Student: The target is an anti-sigma factor antagonist from Actinokineospora.

Target sequence: MNDFNHTVSTDPGRVVVTVEGELDMHTSVEFKQVLMDLVADDTDLLVDLSGLTFVDSSGLSAFIAVHKSTLNHERASLLLARVPPFLNRILAVTGLAAVLPIAGAQANS

Starting minibinder: MSEKEEELLALLEKQKESVPAFLAGSPDFDEEEFIARYEKIYELLEEIDDEDVRELRQIYKIAYLAFLIEMARQ

Tutor: Every structure and binding outcome here comes from prediction, not measurement.

Student: True or false: with leucine 65 to glycine, the binder no longer binds as well as the starting baseline.

Tutor: False; it is predicted to bind better and becomes the baseline. Either residue, in binder helix 3, only grazes target Ser57. Binder Ile62 gains a backbone hydrogen bond to that serine, while Ile59 loses contact with target Arg89. Removing the side chain may let the helix settle differently.

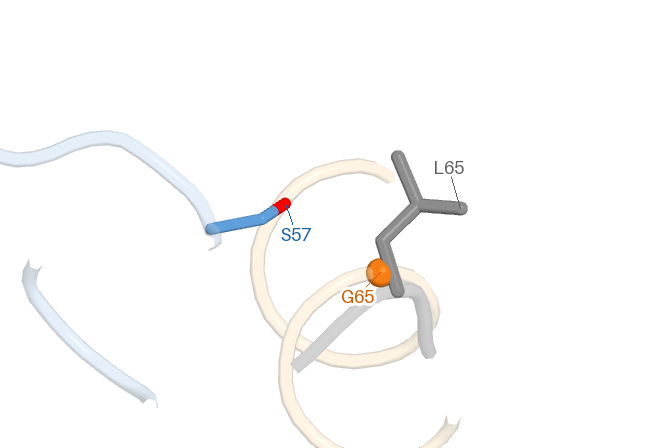
Leucine 65 to glycine beside target Ser57, with the old residue gray, the new one orange and the target blue. These views use one predicted model apiece and draw its polar contacts as dashes; some don't hold up in repeat predictions, and the text doesn't count them.

Student: If we made tyrosine 60 to aspartate and alanine 66 to glutamine, would binding suffer?

Tutor: Yes, predicted binding suffers badly. In the baseline, binder Tyr60 rests on target Val93 and hydrogen-bonds to its backbone, while Ala66 nestles against target Ser57, Leu60 and Ser61. The mutant cannot be placed reliably. Losing the ring or crowding the alanine's spot could be responsible.

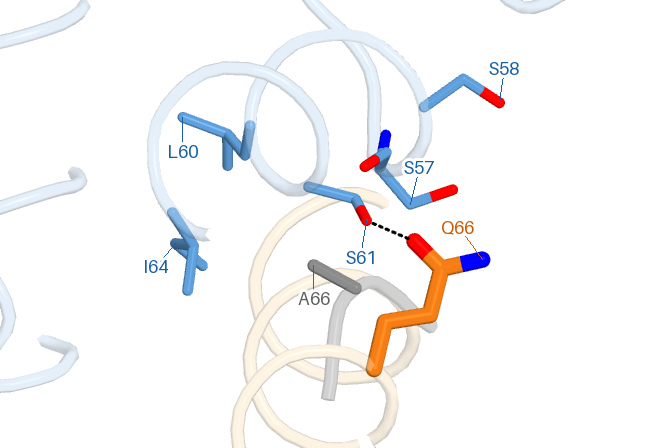
Alanine 66 to glutamine near target Ser57, Leu60 and Ser61.

Student: Were the binder to carry lysine 61 to glutamate and isoleucine 62 to phenylalanine, how would it fare?

Tutor: Worse than the baseline, by prediction. Position 61 brushes target Ser57 with either charge. Position 62 keeps its backbone hydrogen bond and its contact with target Asp56, but trades target Leu60 for Phe54. The ring may fit less well, though the charge reversal could also matter.

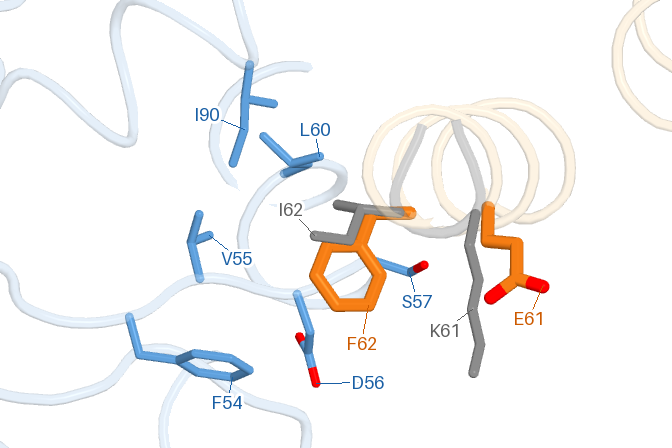
Isoleucine 62 to phenylalanine and lysine 61 to glutamate, with target Phe54, Asp56, Ser57 and Leu60.

Student: True or false: arginine 73 to asparagine weakens binding.

Tutor: False; predicted binding is about the same, and the baseline stays. Arg73, at the end of binder helix 3, lies near the target's similarly positive Lys32 and Lys68. Asparagine removes that charge, and binder Glu70 gains a salt bridge with Lys68. That sounds helpful, yet brings no clear benefit.

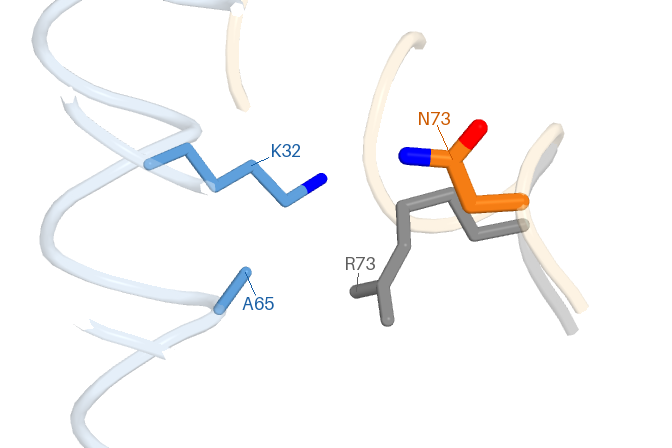
Arginine 73 to asparagine, with target Lys32 and Ala65.

Student: Would binding suffer with valine 19 to glutamine and isoleucine 62 to glutamine?

Tutor: Yes, the prediction is far worse, with no dependable bound arrangement. Val19, in binder helix 1, normally meets target Leu96, and Ile62 meets target Asp56 and Leu60. Polar amides probably suit those leucines poorly, but the two edits cannot be separated.

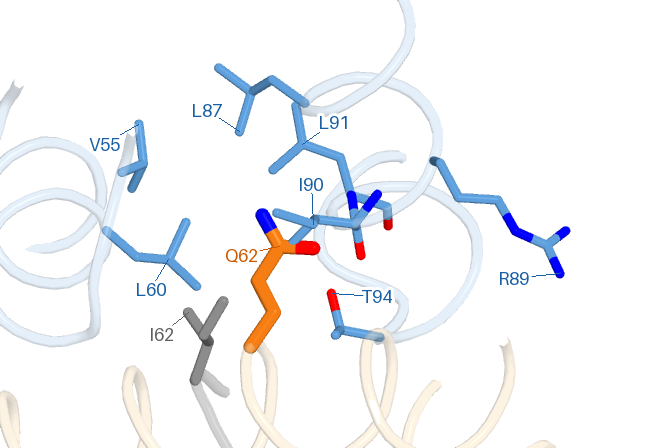
Isoleucine 62 to glutamine, overlaid on the baseline pose, near target Val55, Leu60 and Ile90.

Student: How would a mutant with lysine 16 to glutamine, aspartate 30 to asparagine and methionine 71 to phenylalanine fare?

Tutor: It is predicted to be on par with the baseline, so it is not kept. Binder Gln16 retains lysine's contacts with target Val93 and Gly95 and adds a hydrogen bond to Val93's backbone. Binder Leu23 also reaches target Lys68. Loop position 30 and helix position 71 make no consistent contact, before or after.

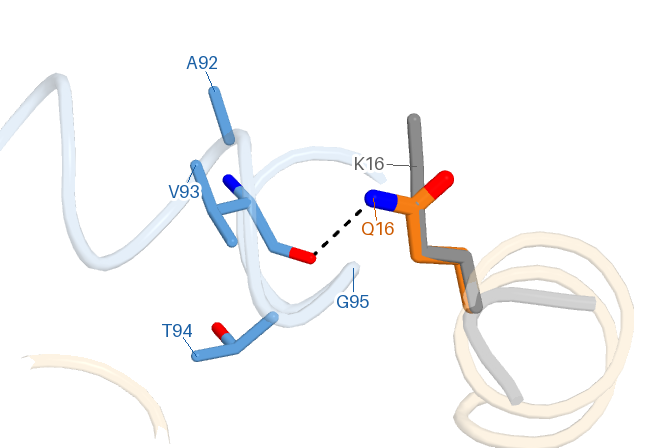
Lysine 16 to glutamine beside target Ala92 through Gly95.

Student: True or false: with phenylalanine 22 to tyrosine and leucine 23 to isoleucine, the binder binds less well.

Tutor: False; modelled binding improves, and both helix 1 edits carry forward. Phe22 has no lasting contact, whereas Tyr22 just reaches target Lys68. Position 23 keeps target Val99 and swaps Ile64 for Lys68, while binder Leu56 eases off target Val93. A hydroxyl may suit the lysine's surroundings, but either edit could supply the gain.

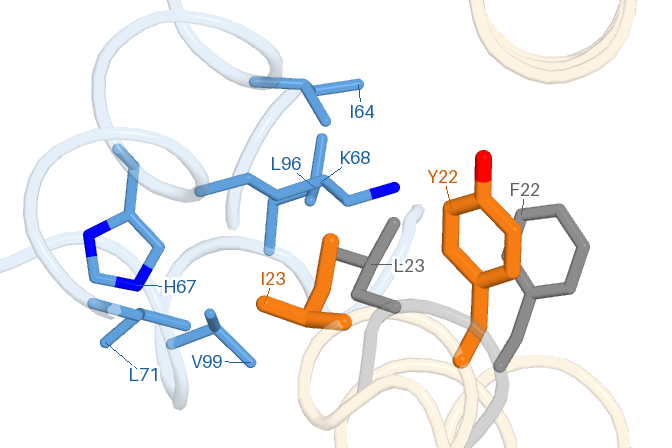
Leucine 23 to isoleucine and phenylalanine 22 to tyrosine, with target Ile64, Lys68 and Val99.

Student: If we made glutamate 55 to isoleucine, isoleucine 69 to methionine and glutamate 70 to arginine, would binding suffer?

Tutor: Yes, severely in the prediction, which finds no trustworthy placement. In the baseline, Glu55 forms a salt bridge with target Arg89, Ile69 lies against target Ser57 and Ser61, and Glu70 against target Ser61, Ile64 and Ala65. Removing the bridge and adding positive charge near target Lys68 are plausible causes.

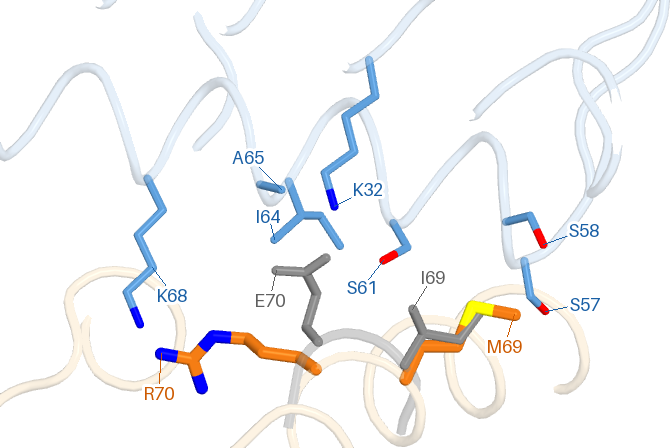
Isoleucine 69 to methionine and glutamate 70 to arginine, with target Ser57, Ser61, Ile64 and Lys68.

Student: Were it to carry leucine 56 to lysine and methionine 71 to phenylalanine, how would it compare?

Tutor: Expect it to be level with the baseline, which stays. Binder Leu56 skims target Val93, while lysine there brings positive charge near target Arg89. Position 71 remains uninvolved. Binder Val19 shifts from target Gly95 to Val99, Tyr22 settles against target Lys68, and Glu70 hydrogen-bonds to target Ser61, perhaps offsetting any repulsion.

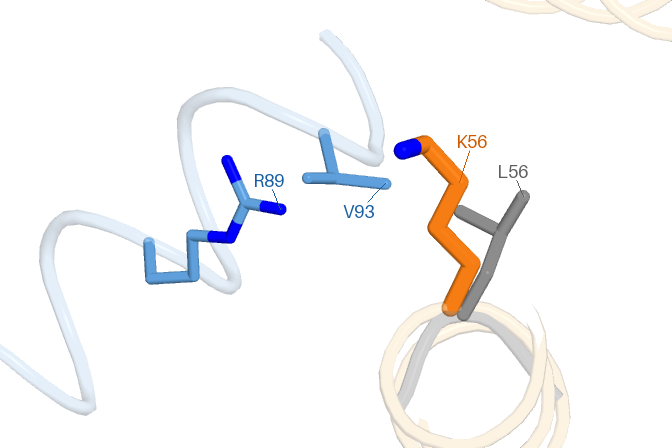
Leucine 56 to lysine, with target Arg89 and Val93.

Student: True or false: with alanine 66 to glutamate, it no longer binds as well.

Tutor: True; it is predicted to bind far less well. Alanine fits against target Ser57, Leu60 and Ser61, but glutamate holds no stable contact. Binder Ile62 loses its hydrogen bond, Phe67 loses target Ile64, and Ile69 loses target Ser61. This lone edit suggests the spot cannot accommodate a larger, charged side chain.

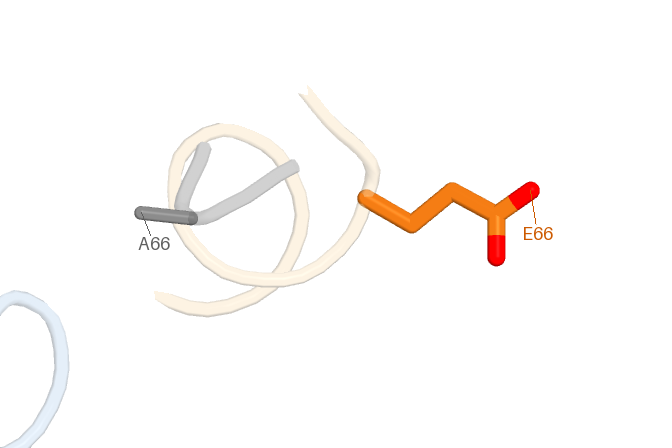
Alanine 66 to glutamate, with the old binder overlaid on the new pose.

Student: Would methionine 1 to proline, leucine 12 to isoleucine and proline 20 to alanine hurt binding?

Tutor: No, computed binding actually improves, giving a new baseline. Position 1 stays off the interface, Ile12 now grazes target Val93, and Ala20 touches target Val99 less than proline does. Binder Leu56 regains target Val93, and Val19 loses target Gly95. These contacts hardly explain the gain, though removing a proline may steady helix 1.

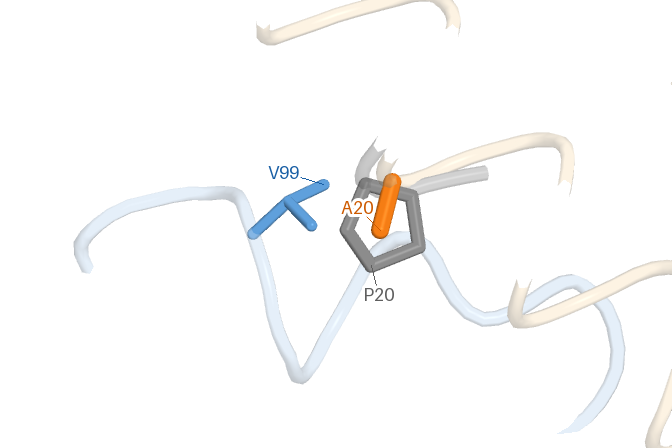
Proline 20 to alanine beside target Val99.

Student: How would it fare with lysine 16 to glutamine, tyrosine 38 to phenylalanine and tyrosine 64 to lysine?

Tutor: Better, the prediction says, and all three join the baseline. Binder Gln16 keeps the contact with target Gly95 and adds hydrogen bonds to the backbone of Ala92 and Val93. Positions 38 and 64 have no regular target partner either way. An amide suits exposed backbone, but the same edit appears in an earlier neutral mutant, so its credit is uncertain. Binder Ala63 also loosens from target Thr94.

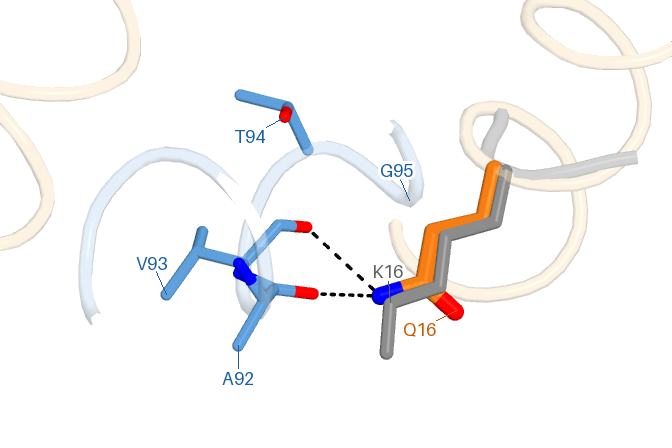
Lysine 16 to glutamine, with target Ala92, Val93 and Gly95.

Student: True or false: glutamate 39 to aspartate, lysine 40 to arginine and leucine 56 to lysine weaken binding.

Tutor: False; it is predicted to bind about as well, and the baseline stands. Positions 39 and 40, in helix 2, lie outside the interface. Binder Lys56 gives up leucine's packing against target Val93 and again approaches Arg89. Binder Tyr22 loses a hydrogen bond to target Lys68, and Phe67 loses target Leu96, apparently at little cost.

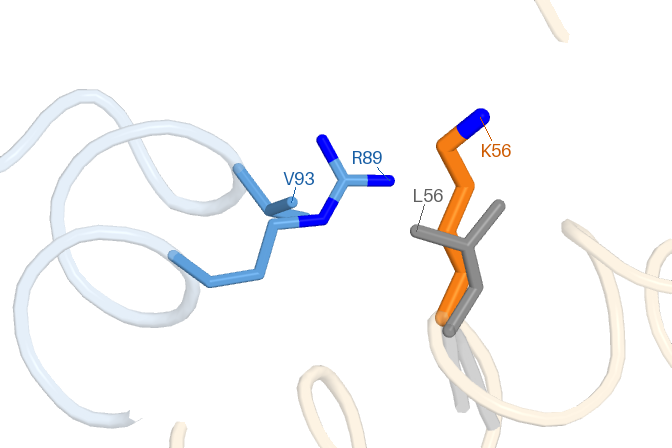
Leucine 56 to lysine near target Arg89 and Val93.

Student: If we made tyrosine 42 to isoleucine and leucine 45 to glycine, would binding suffer?

Tutor: No, predicted binding improves, and this mutant becomes the baseline. Neither helix 2 position engages the target, before or after. Binder Tyr60 gains target Thr94, while Ile62 loses target Leu60. The helices may repack, but the contacts offer no direct explanation.

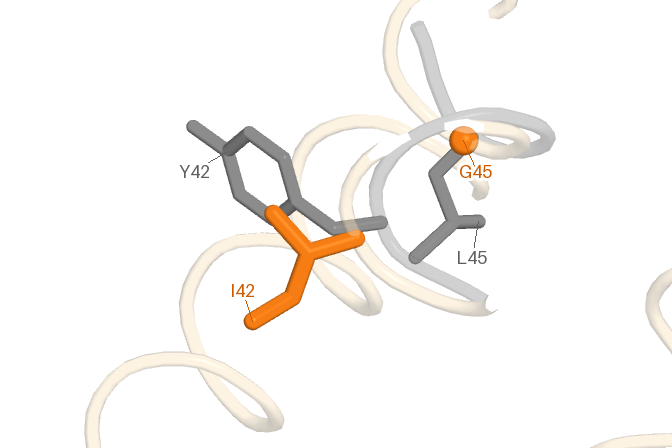
Tyrosine 42 to isoleucine and leucine 45 to glycine, with no target residue near enough to show.

Student: Were it to carry isoleucine 12 to leucine and alanine 63 to glutamate, how would it fare?

Tutor: It is predicted to do worse than the baseline. Position 12 loses its light touch on target Val93. Binder Ala63 grazes target Leu60 and Thr94, whereas glutamate presses against Thr94, possibly burying charge in largely nonpolar surroundings. Binder Ile69 gains target Ser58, but Gln16 loses its bond to target Ala92, and binder Val19 and Glu55 lose packing against target Leu96 and Arg89, respectively.

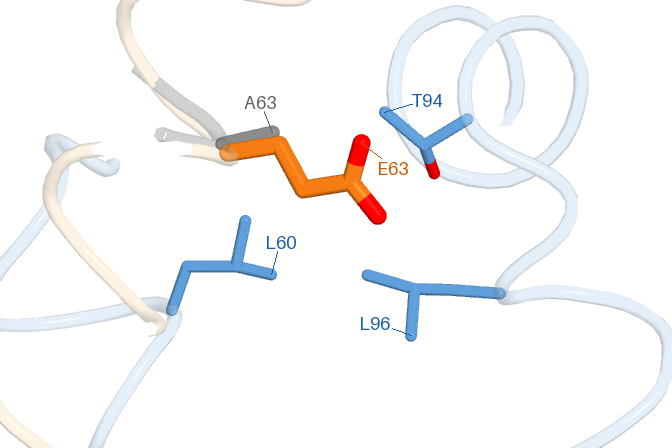
Alanine 63 to glutamate among target Leu60, Thr94 and Leu96.

Student: True or false: with glutamine 16 to phenylalanine, isoleucine 59 to leucine and alanine 66 to isoleucine, it binds less well.

Tutor: True; predicted binding is far worse, with no convincing complex. Phenylalanine cannot make Gln16's hydrogen bonds, leucine reshapes a side chain fitted against target Arg89, Ile90 and Val93, and isoleucine probably crowds position 66. Any of these could contribute.

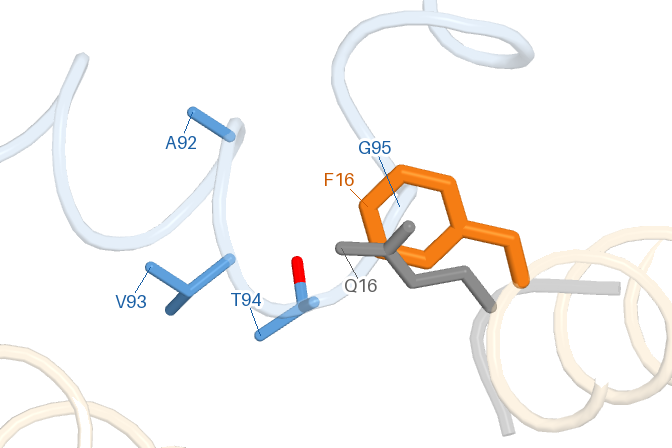
Glutamine 16 to phenylalanine beside target Ala92 through Gly95.

Student: Which design is best overall?

Tutor: The baseline that adds tyrosine 42 to isoleucine and leucine 45 to glycine to the earlier retained edits. It is predicted to bind far better than the start, with a confidently modelled interface.

Final sequence: PSEKEEELLALIEKQQESVAAYIAGSPDFDEEEFIARFEKIIELGEEIDDEDVRELRQIYKIAKGAFLIEMARQ

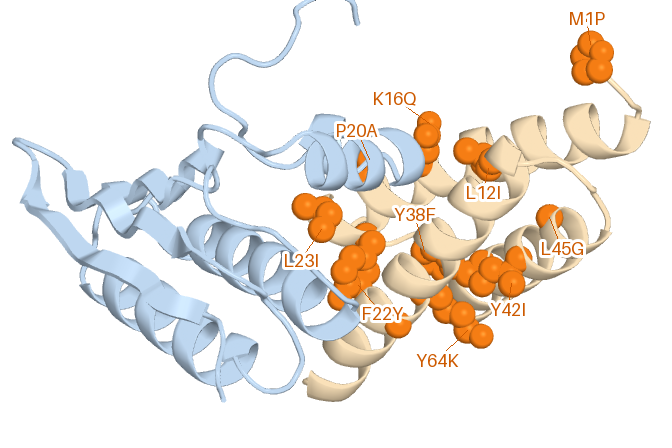
The final complex, with the target pale blue, the binder pale orange and side chains differing from the start as orange spheres.

Student: What does this target want from a binder?

Tutor: The predictions favor a largely nonpolar face on binder helix 3: Ile59 against target Ile90 and Val93, Ile62 against target Asp56, Phe67 against target Ile64, and Ile69 and a small Ala66 against target Ser57 and Ser61. Tyr60 bonds to the target backbone, Glu55 pairs with target Arg89, and Glu70 lies along target Ser61, Ile64 and Ala65. Helix 1 adds nonpolar Val19 and Ile23 against target Leu96 and Val99, plus hydrogen bonds from Gln16 and Tyr22. Most of these preferences rest on contacts or combined edits.

The predictions argue most clearly against bulk or charge at binder position 66. More tentatively, avoid acids at 60 and 63, phenylalanine at 62, glutamine at 19 and 62, and replacing the glutamates at 55 and 70.